Biochemist: The target is a helix-turn-helix domain-containing protein from Solirubrobacterales.

Target sequence: MIDPLSVREAAQRLAVSPVAVRQQIAGGRLPAIKRGRDWWVDPRAVERMRRLPARSGRPLSASLAWAVLLLASGDEEAADRVVQHPRYRTRARAWLREHALSEAAPRLRARAVLEDFDAHPSELRRIAARPDVLLTGASAGAVVRLVGKPSAVEVYASAGRREAMMQRHALTPGSGPVRIRWVADEIWNALRANGEKRAPRSAVLLDLLESDEPRARREAVRALASLRS

Starting binder: MSGLSPEAARLLERAARRHPRGYRAFLRQVARAGMSDRDLARVINRIVANLRSLGLDDEDIEAYLEGLFEMARDDGPYLDELLRDFMRSMR

This is the structural model for those sequences.
């Protein structure tokens, strides 16, 4: 159970001003809910932000972020589908040569809008089995048991499907075991064309950096370093 | 249908038995979209192979196929887009 933080409390944990916290909320980097006049911040998002380098820089556009991730996974055809202009493909390649993904992860945050949900345990397997999601994070590990009783599920899905998925699976926003990373519809169409059930390996590993499990984060850092070689 | 691998044929048949109305809707939607039996078989074979490579067992793959049947009933145009994307990925 996670109690939300006030802006002041979040600022204290991040060692920044309340103004900086509000800027992070306005920029979409720090998830928060407005109740009346006040913002209430997800403490897990605050802890993830504390782990990131202090200098994060401006995020890449969603399209460029996916192009980078797809190139890092060796999928040049998918990268071309996501960024149709040759200059953007060249930028993505140059960016990938110049940056370590584990250190530059905050620059790729615009790839999706992350949302956590509560759901009945029986729904986790059903979400994972949907043909219109891509497994990511811990759900895309070496072996996934869709029939078993997973304790958590993490997927990418089309942003246009949010309402339908929430209704179908009785999802309610919260700190529960369902994590969905919503992708803009135009990018989603390019991603799903591969016919794969897992998100690109680079994205899987990047999402593991946001895991609450330190061992998963350490393994993701090591694995991301291997992608560059 | 012609062109299915033995594994894909078995799994598709089992999914169809569990969801017969959905399977009929799926086939109608595929026909309406103009997809040939050969192209459909290639898509299904690819899907089964990909899911197997991820370590999913028979029940998992059957659940995935039933999901396609459900989409045919609930949102046929969306299924058409998904199948066309699968076809493009095989080129």
């Amino acid at each position: 159970m996670i109690d939300p933080l006030s802006v002041r409390e979040a600022a204290q944990r991040l060692a920044v001003s309340p103004v900086a916290v509000r800027q992070q909320i306005a920029g979409g980097r720090l998830p928060a809910i407005k109740r009346g006049r006040d913002w209430w911040v997800d403490p897990r998002a605050v802890e993830r932000m504390r782990r990131l380098p202090a200098r994060s820089g401006r995020p890449l556009s969603a399209s460029l972020a996916w192009a980078v991730l797809l190139l890092a996974s060796g999928d040049e055809e998918a990268a071309d589908r996501v960024v149709q202009h040759p200059r953007y493909r060249t930028r993505a390649r140059a960016w990938l040569r110049e940056h370590a993904l584990s250190e530059a992860a905050p620059r790729l945050r615009a790839r999706a809008v992350l949302e956590d949900f509560d759901a009945h345990p029986s729904e986790l397997r059903r979400i994972a089995a949907r043909p219109d999601v891509l497994l990511t994070g811990a759900s895309a590990g070496a072996v996934v048991r869709l029939v078993g009783k997973p304790s958590a599920v993490e997927v990418y899905a089309s942003a246009g499907r949010r309402e339908a998925m929430m209704q179908r699976h009785a999802l309610t926003p919260g700190s529960g075991p369902v994590r969905i990373r919503w992708v803009a519809d135009e990018i989603w169409n390019a991603l799903r064309a591969n016919g794969e059930k897992r998100a690109p390996r680079s994205a899987v590993l990047l999402d593991l950096l946001e895991s609450d499990e330190p061992r998963a984060r350490r393994e993701a850092v090591r694995a991301l370093a291997s992608l560059r070689s | 249908m012609s062109g299915l691998s033995p594994e894909a044929a078995r799994l598709l048949e089992r999914a169809a038995r569990r969801h017969p109305r959905g399977y009929r809707a799926f086939l109608r939607q595929v026909a309406r979209a103009g997809m040939s039996d050969r192209d459909l078989a290639r898509v299904i074979n690819r899907i089964v192979a990909n899911l197997r490579s991820l370590g999913l067992d028979d029940e998992d793959i059957e659940a995935y196929l039933e999901g396609l049947f459900e989409m045919a009933r609930d949102d046929g145009p969306y299924l058409d887009e998904l199948l066309r994307d699968f076809m493009r990925s095989m080129r």

Structural biologist: Every structure and outcome here is computed, so better and worse refer to predicted interfaces, not measured affinities.

Biochemist: What does E70Q do in the binder's helix 4?

Structural biologist: It comes out behind in the prediction. Glu70 forms a salt bridge with target Arg168, and with neutral glutamine the binder cannot be placed reliably. The negative charge probably helps hold it there.

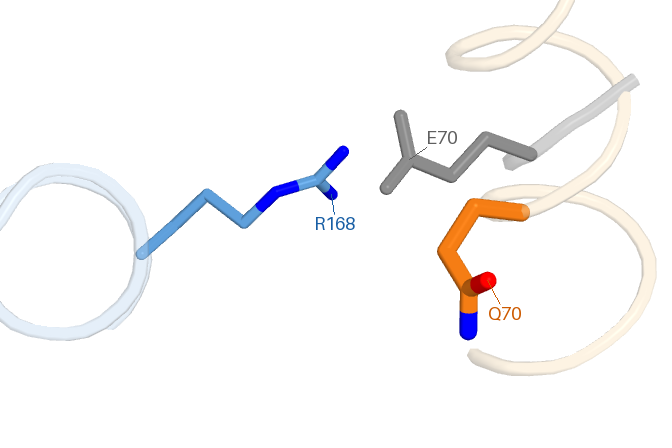
E70Q beside target Arg168, with the old side chain gray, the new one orange and the target blue. In every panel, a dashed line is a polar contact in that particular model; the text counts only contacts that most of the models share.

Biochemist: And L54I/R73E?

Structural biologist: That pair is expected to enhance affinity greatly and becomes the template for further mutations. In helix 3, Ile54 keeps the leucine's packing against target Lys197 and Arg198 and adds a backbone hydrogen bond to Arg198. Position 73 makes no lasting contact either way, though glutamate might suit this arginine-rich surface electrostatically. Their contributions can't be separated.

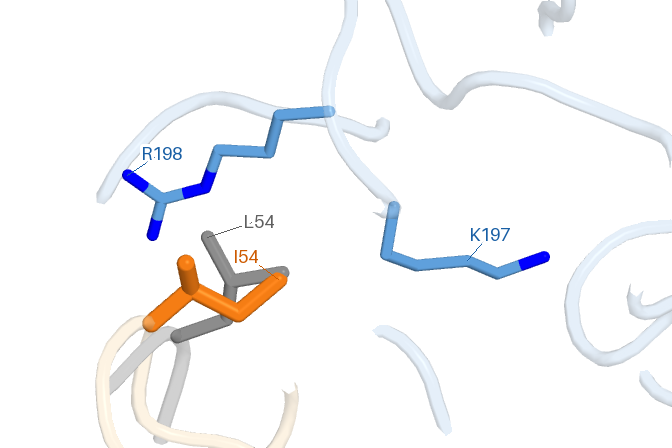
L54I with target Lys197 and Arg198.

Biochemist: What about D74E/F86D?

Structural biologist: The prediction puts it far behind, with no dependable binding arrangement. In the template, Asp74 pairs with target Arg168, while Phe86 in helix 5 rests against target Arg192 and Gly195. Lengthening the acid could upset the salt bridge, and replacing the ring with a charge could cost packing.

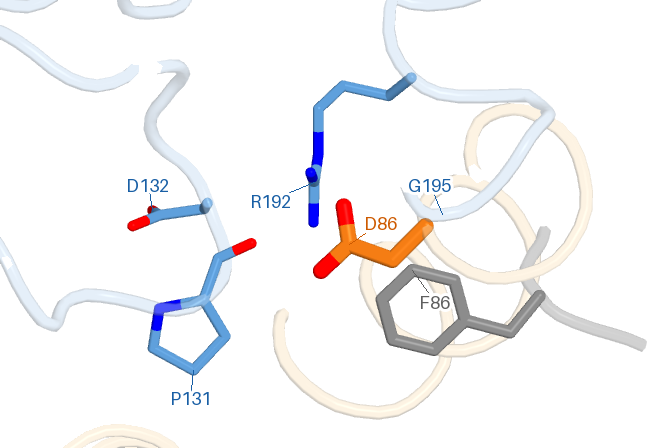
F86D overlaid on the earlier pose, near target Pro131, Asp132, Arg192 and Gly195.

Biochemist: How does M90L fare, near the binder's C-terminus?

Structural biologist: It is expected to reduce affinity. Neither methionine nor leucine touches the target consistently, so the contacts leave this unexplained.

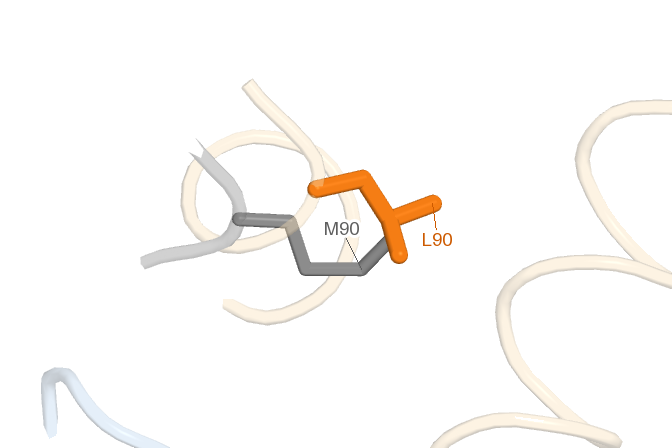
M90L, with no target residue close enough to draw.

Biochemist: And N50S, in helix 3?

Structural biologist: This step comes out ahead in the prediction, and Ser50 joins the template. Asparagine and the smaller serine both just graze target Gly195, so the contacts offer no clear reason.

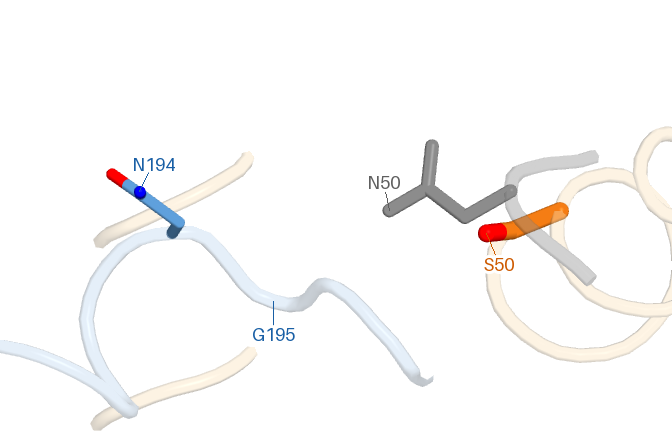
N50S near target Asn194 and Gly195.

Biochemist: What happens with S89T, in helix 5?

Structural biologist: Predicted affinity falls sharply. Ser89 brushes target Ala193, Asn194 and Gly195, whereas Thr89 presses on Ala193. Binder Glu70 gains a salt bridge to target Arg168, but Ile54 loses its packing on target Arg198. The extra methyl may nudge the binder out of position.

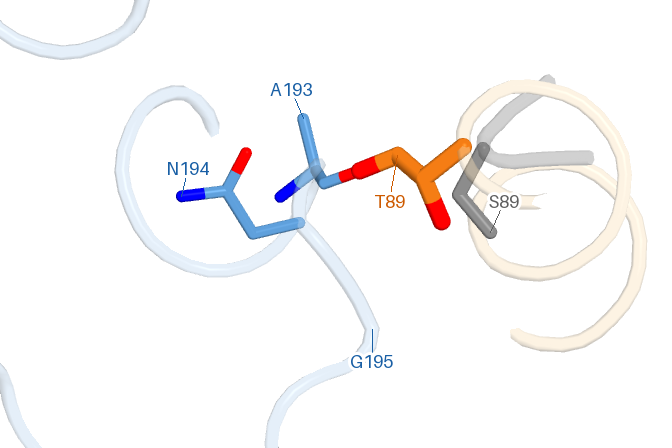
S89T beside target Ala193, Asn194 and Gly195.

Biochemist: How about I54S/D74Y?

Structural biologist: It falls behind the template in the prediction. Ser54 makes a backbone hydrogen bond to target Arg198 but lacks isoleucine's packing on Lys197 and Arg198. Tyr74 trades the salt bridge with target Arg168 for packing and a hydrogen bond to target Arg130. Other contacts form, but binder Glu59 and Asp60 lose their salt bridges to target Arg125, as does Glu70 to target Arg126. Either mutation could drive that rearrangement.

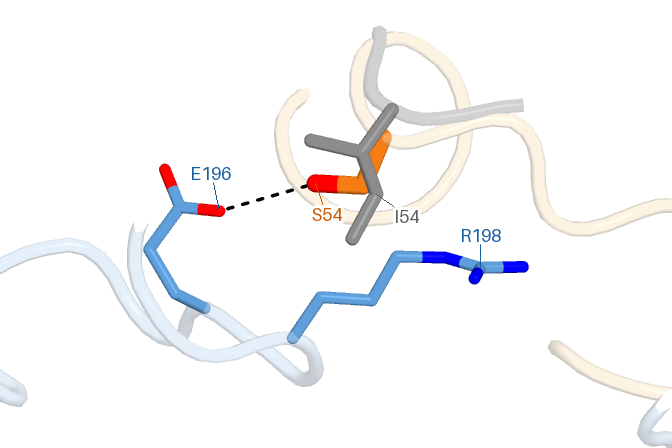
I54S near target Glu196 and Arg198, with the old binder overlaid on the new pose.

Biochemist: What does L68N do in helix 4?

Structural biologist: It is expected to reduce affinity severely. Leu68 lies against target Pro131, and with asparagine the binder's placement becomes uncertain. A polar amide is probably a poor partner for proline's nonpolar ring.

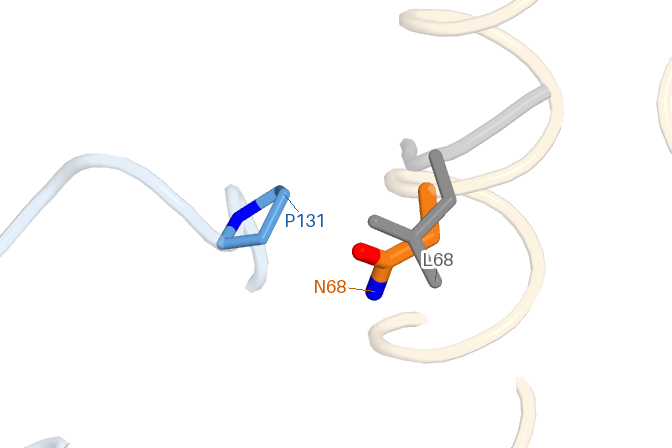
L68N beside target Pro131.

Biochemist: And D60N/F86Y?

Structural biologist: Together they come out far behind in the prediction. Asp60's salt bridge to target Arg125 becomes mere packing with asparagine. Position 86 only skims target Gly195 with either ring, and binder Tyr64 gains contact with target Ala129. The lost charge is the likelier cause, though this step doesn't isolate it.

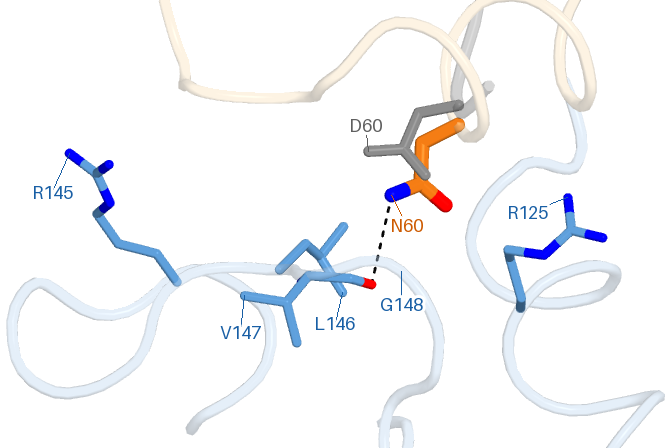
D60N among target Arg125, Arg145, Leu146, Val147 and Gly148.

Biochemist: What about L56F, in the loop between helices 3 and 4?

Structural biologist: It is expected to enhance affinity, so the template now carries Phe56. Leucine reaches only target Val144, while phenylalanine also meets Leu135, Leu146 and Lys197. The larger ring seems to fill this mostly hydrophobic patch better.

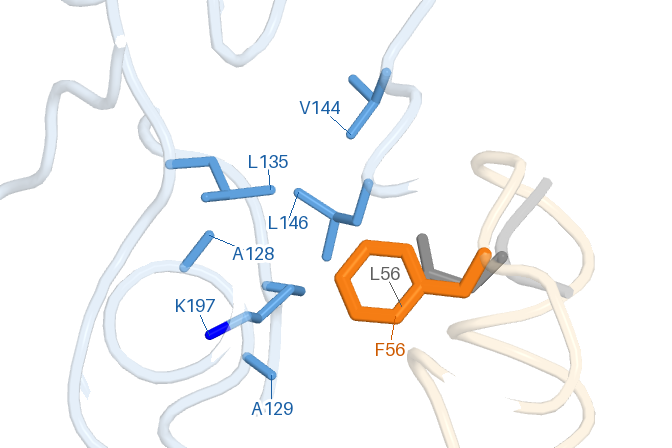
L56F among target Ala128, Ala129, Leu135, Val144, Leu146 and Lys197.

Biochemist: How does Y64L/E70D turn out?

Structural biologist: Far behind in the prediction. In helix 4, Tyr64 lies against target Arg130, Pro131 and Lys197; leucine keeps the first two but swaps Lys197 for Ala129. Binder Phe56 also slips off target Val144 and Leu146. Asp70 adds a salt bridge where Glu70 only packs on target Arg168, apparently too little to compensate.

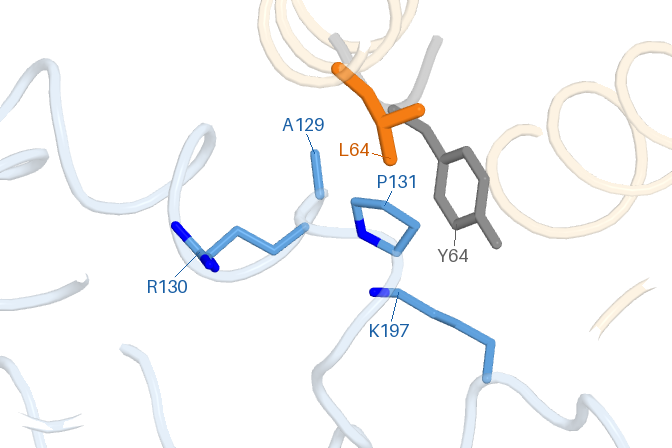
Y64L with target Ala129, Arg130, Pro131 and Lys197.

Biochemist: And I54R/D60P?

Structural biologist: A large drop in affinity is expected, and no trustworthy complex emerges. Arginine would put a positive charge where Ile54 nestles against target Lys197 and Arg198. Proline cannot reproduce Asp60's salt bridge to target Arg125 or its hydrogen bond to the target's Leu146 backbone, and may distort helix 4. Either could be responsible.

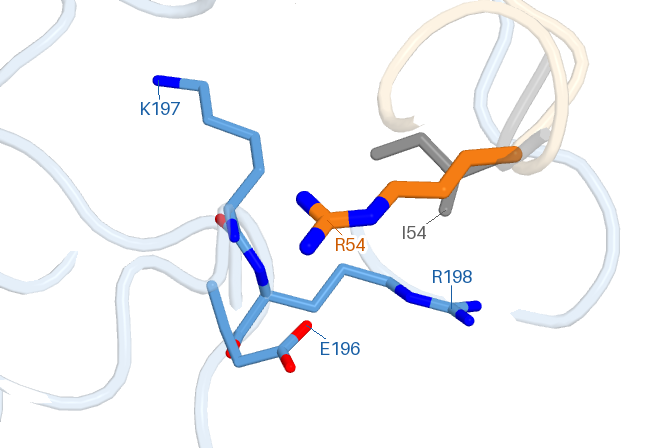
I54R overlaid on the earlier pose, near target Glu196, Lys197 and Arg198.

Biochemist: What does Y64L do by itself?

Structural biologist: It comes out far behind in the prediction, even without E70D. Leu64 touches target Ala129 and Pro131, giving up tyrosine's contacts with Arg130 and Lys197. Binder Phe56 loses target Val144, Leu146 and Lys197. Both Leu64 variants disturb Phe56, suggesting that the tyrosine helps seat that ring.

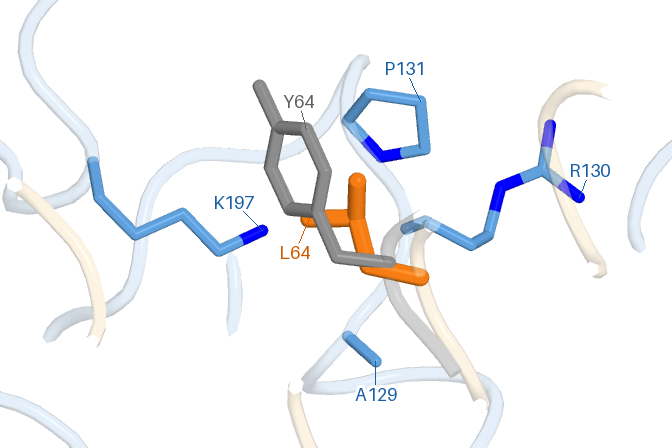
Y64L alone, with target Ala129, Arg130, Pro131 and Lys197.

Biochemist: How about E59N/D85T?

Structural biologist: The pair is expected to reduce affinity substantially. Glu59's salt bridge to target Arg125 dwindles to a glancing contact with asparagine. Thr85 packs on target Arg192 and Ala193 but lacks Asp85's salt bridge to Arg192. Binder Asp57 shifts from target Val147 to pair with Arg125, and Asp60 loses its hydrogen bond to target Leu146. Removing both charges plausibly hurts, in unknown proportions.

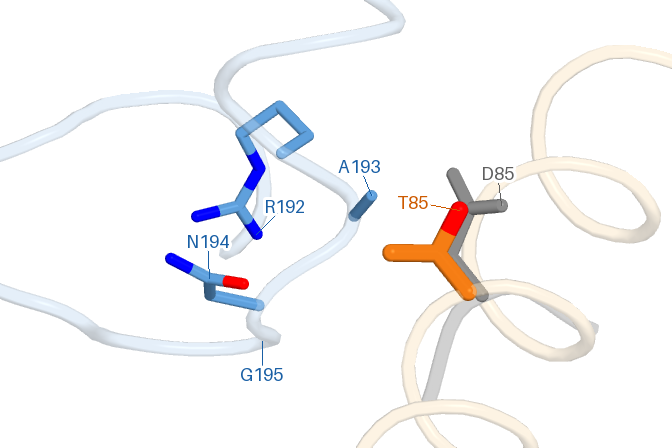
D85T near target Arg192, Ala193, Asn194 and Gly195.

Biochemist: And G67R, in helix 4?

Structural biologist: The prediction leaves it far behind. Gly67 hardly reaches target Pro131. Arginine packs against that proline but brings its charge close to target Arg130 and Arg168, so repulsion probably outweighs the added contact.

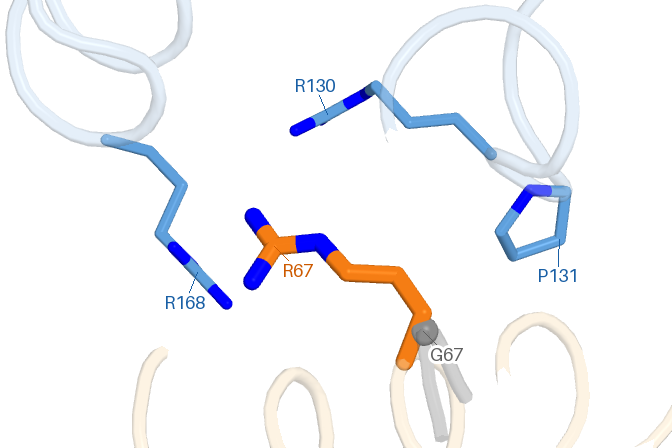
G67R beside target Arg130, Pro131 and Arg168.

Biochemist: What about E66S/M71A?

Structural biologist: Expected affinity drops steeply, and the binder has no reliable placement. Glu66 has no persistent target contact, whereas Met71 covers target Pro131 and Asp132. Shortening it to alanine likely removes that packing, although losing Glu66's charge could also matter.

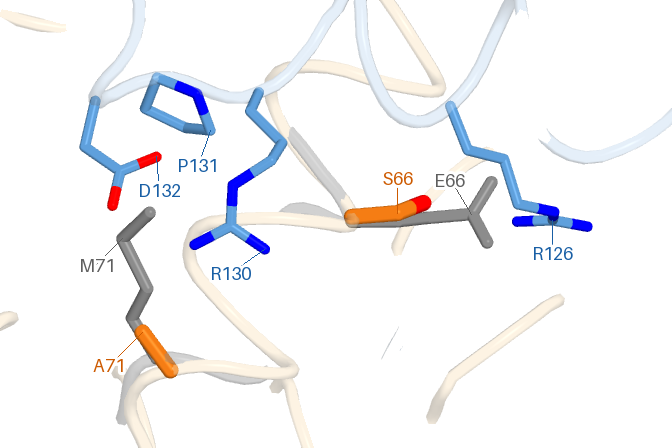
E66S/M71A overlaid on the earlier pose, near target Arg126, Arg130, Pro131 and Asp132.

Biochemist: Which design is best overall?

Structural biologist: The template carrying N50S/L54I/L56F/R73E. It comes out far ahead of the start in the prediction, with a confidently modelled interface.

Its sequence: MSGLSPEAARLLERAARRHPRGYRAFLRQVARAGMSDRDLARVINRIVASLRSIGFDDEDIEAYLEGLFEMAEDDGPYLDELLRDFMRSMR

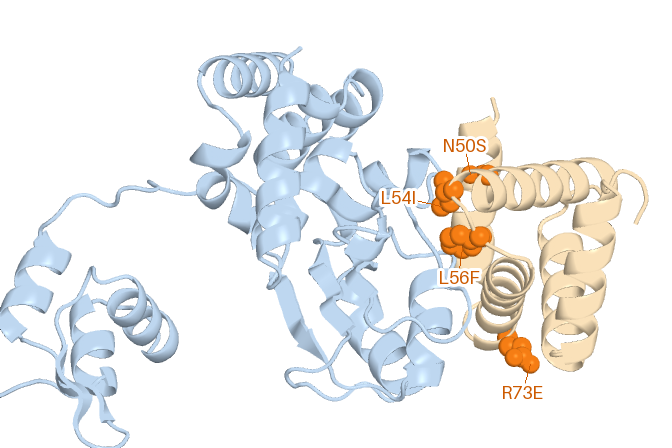
The whole final complex, with the target pale blue, the binder pale orange and side chains that differ from the start as orange spheres.

Biochemist: So what does this target want from a binder?

Structural biologist: The predictions favor hydrophobic packing surrounded by acidic side chains. Binder Phe56 fills the patch at target Leu135, Val144 and Leu146, apparently supported by aromatic Tyr64. Nonpolar Ile54 lies along target Lys197 and Arg198, while Leu68 and Met71 cover target Pro131. Binder Tyr78, Leu82 and Phe86 extend the packing along helix 5.

Around that core, binder Glu59 and Asp60 pair with target Arg125, Asp74 with target Arg168, Asp75 with target Arg161, and Asp85 with target Arg192. Serine is preferred to asparagine at binder position 50 and to threonine at 89.

The predictions argue against neutralizing those acids or Glu70, shrinking the core side chains or making them polar, and placing positive charge beside the target's arginines, though several of these lessons rest on paired mutations.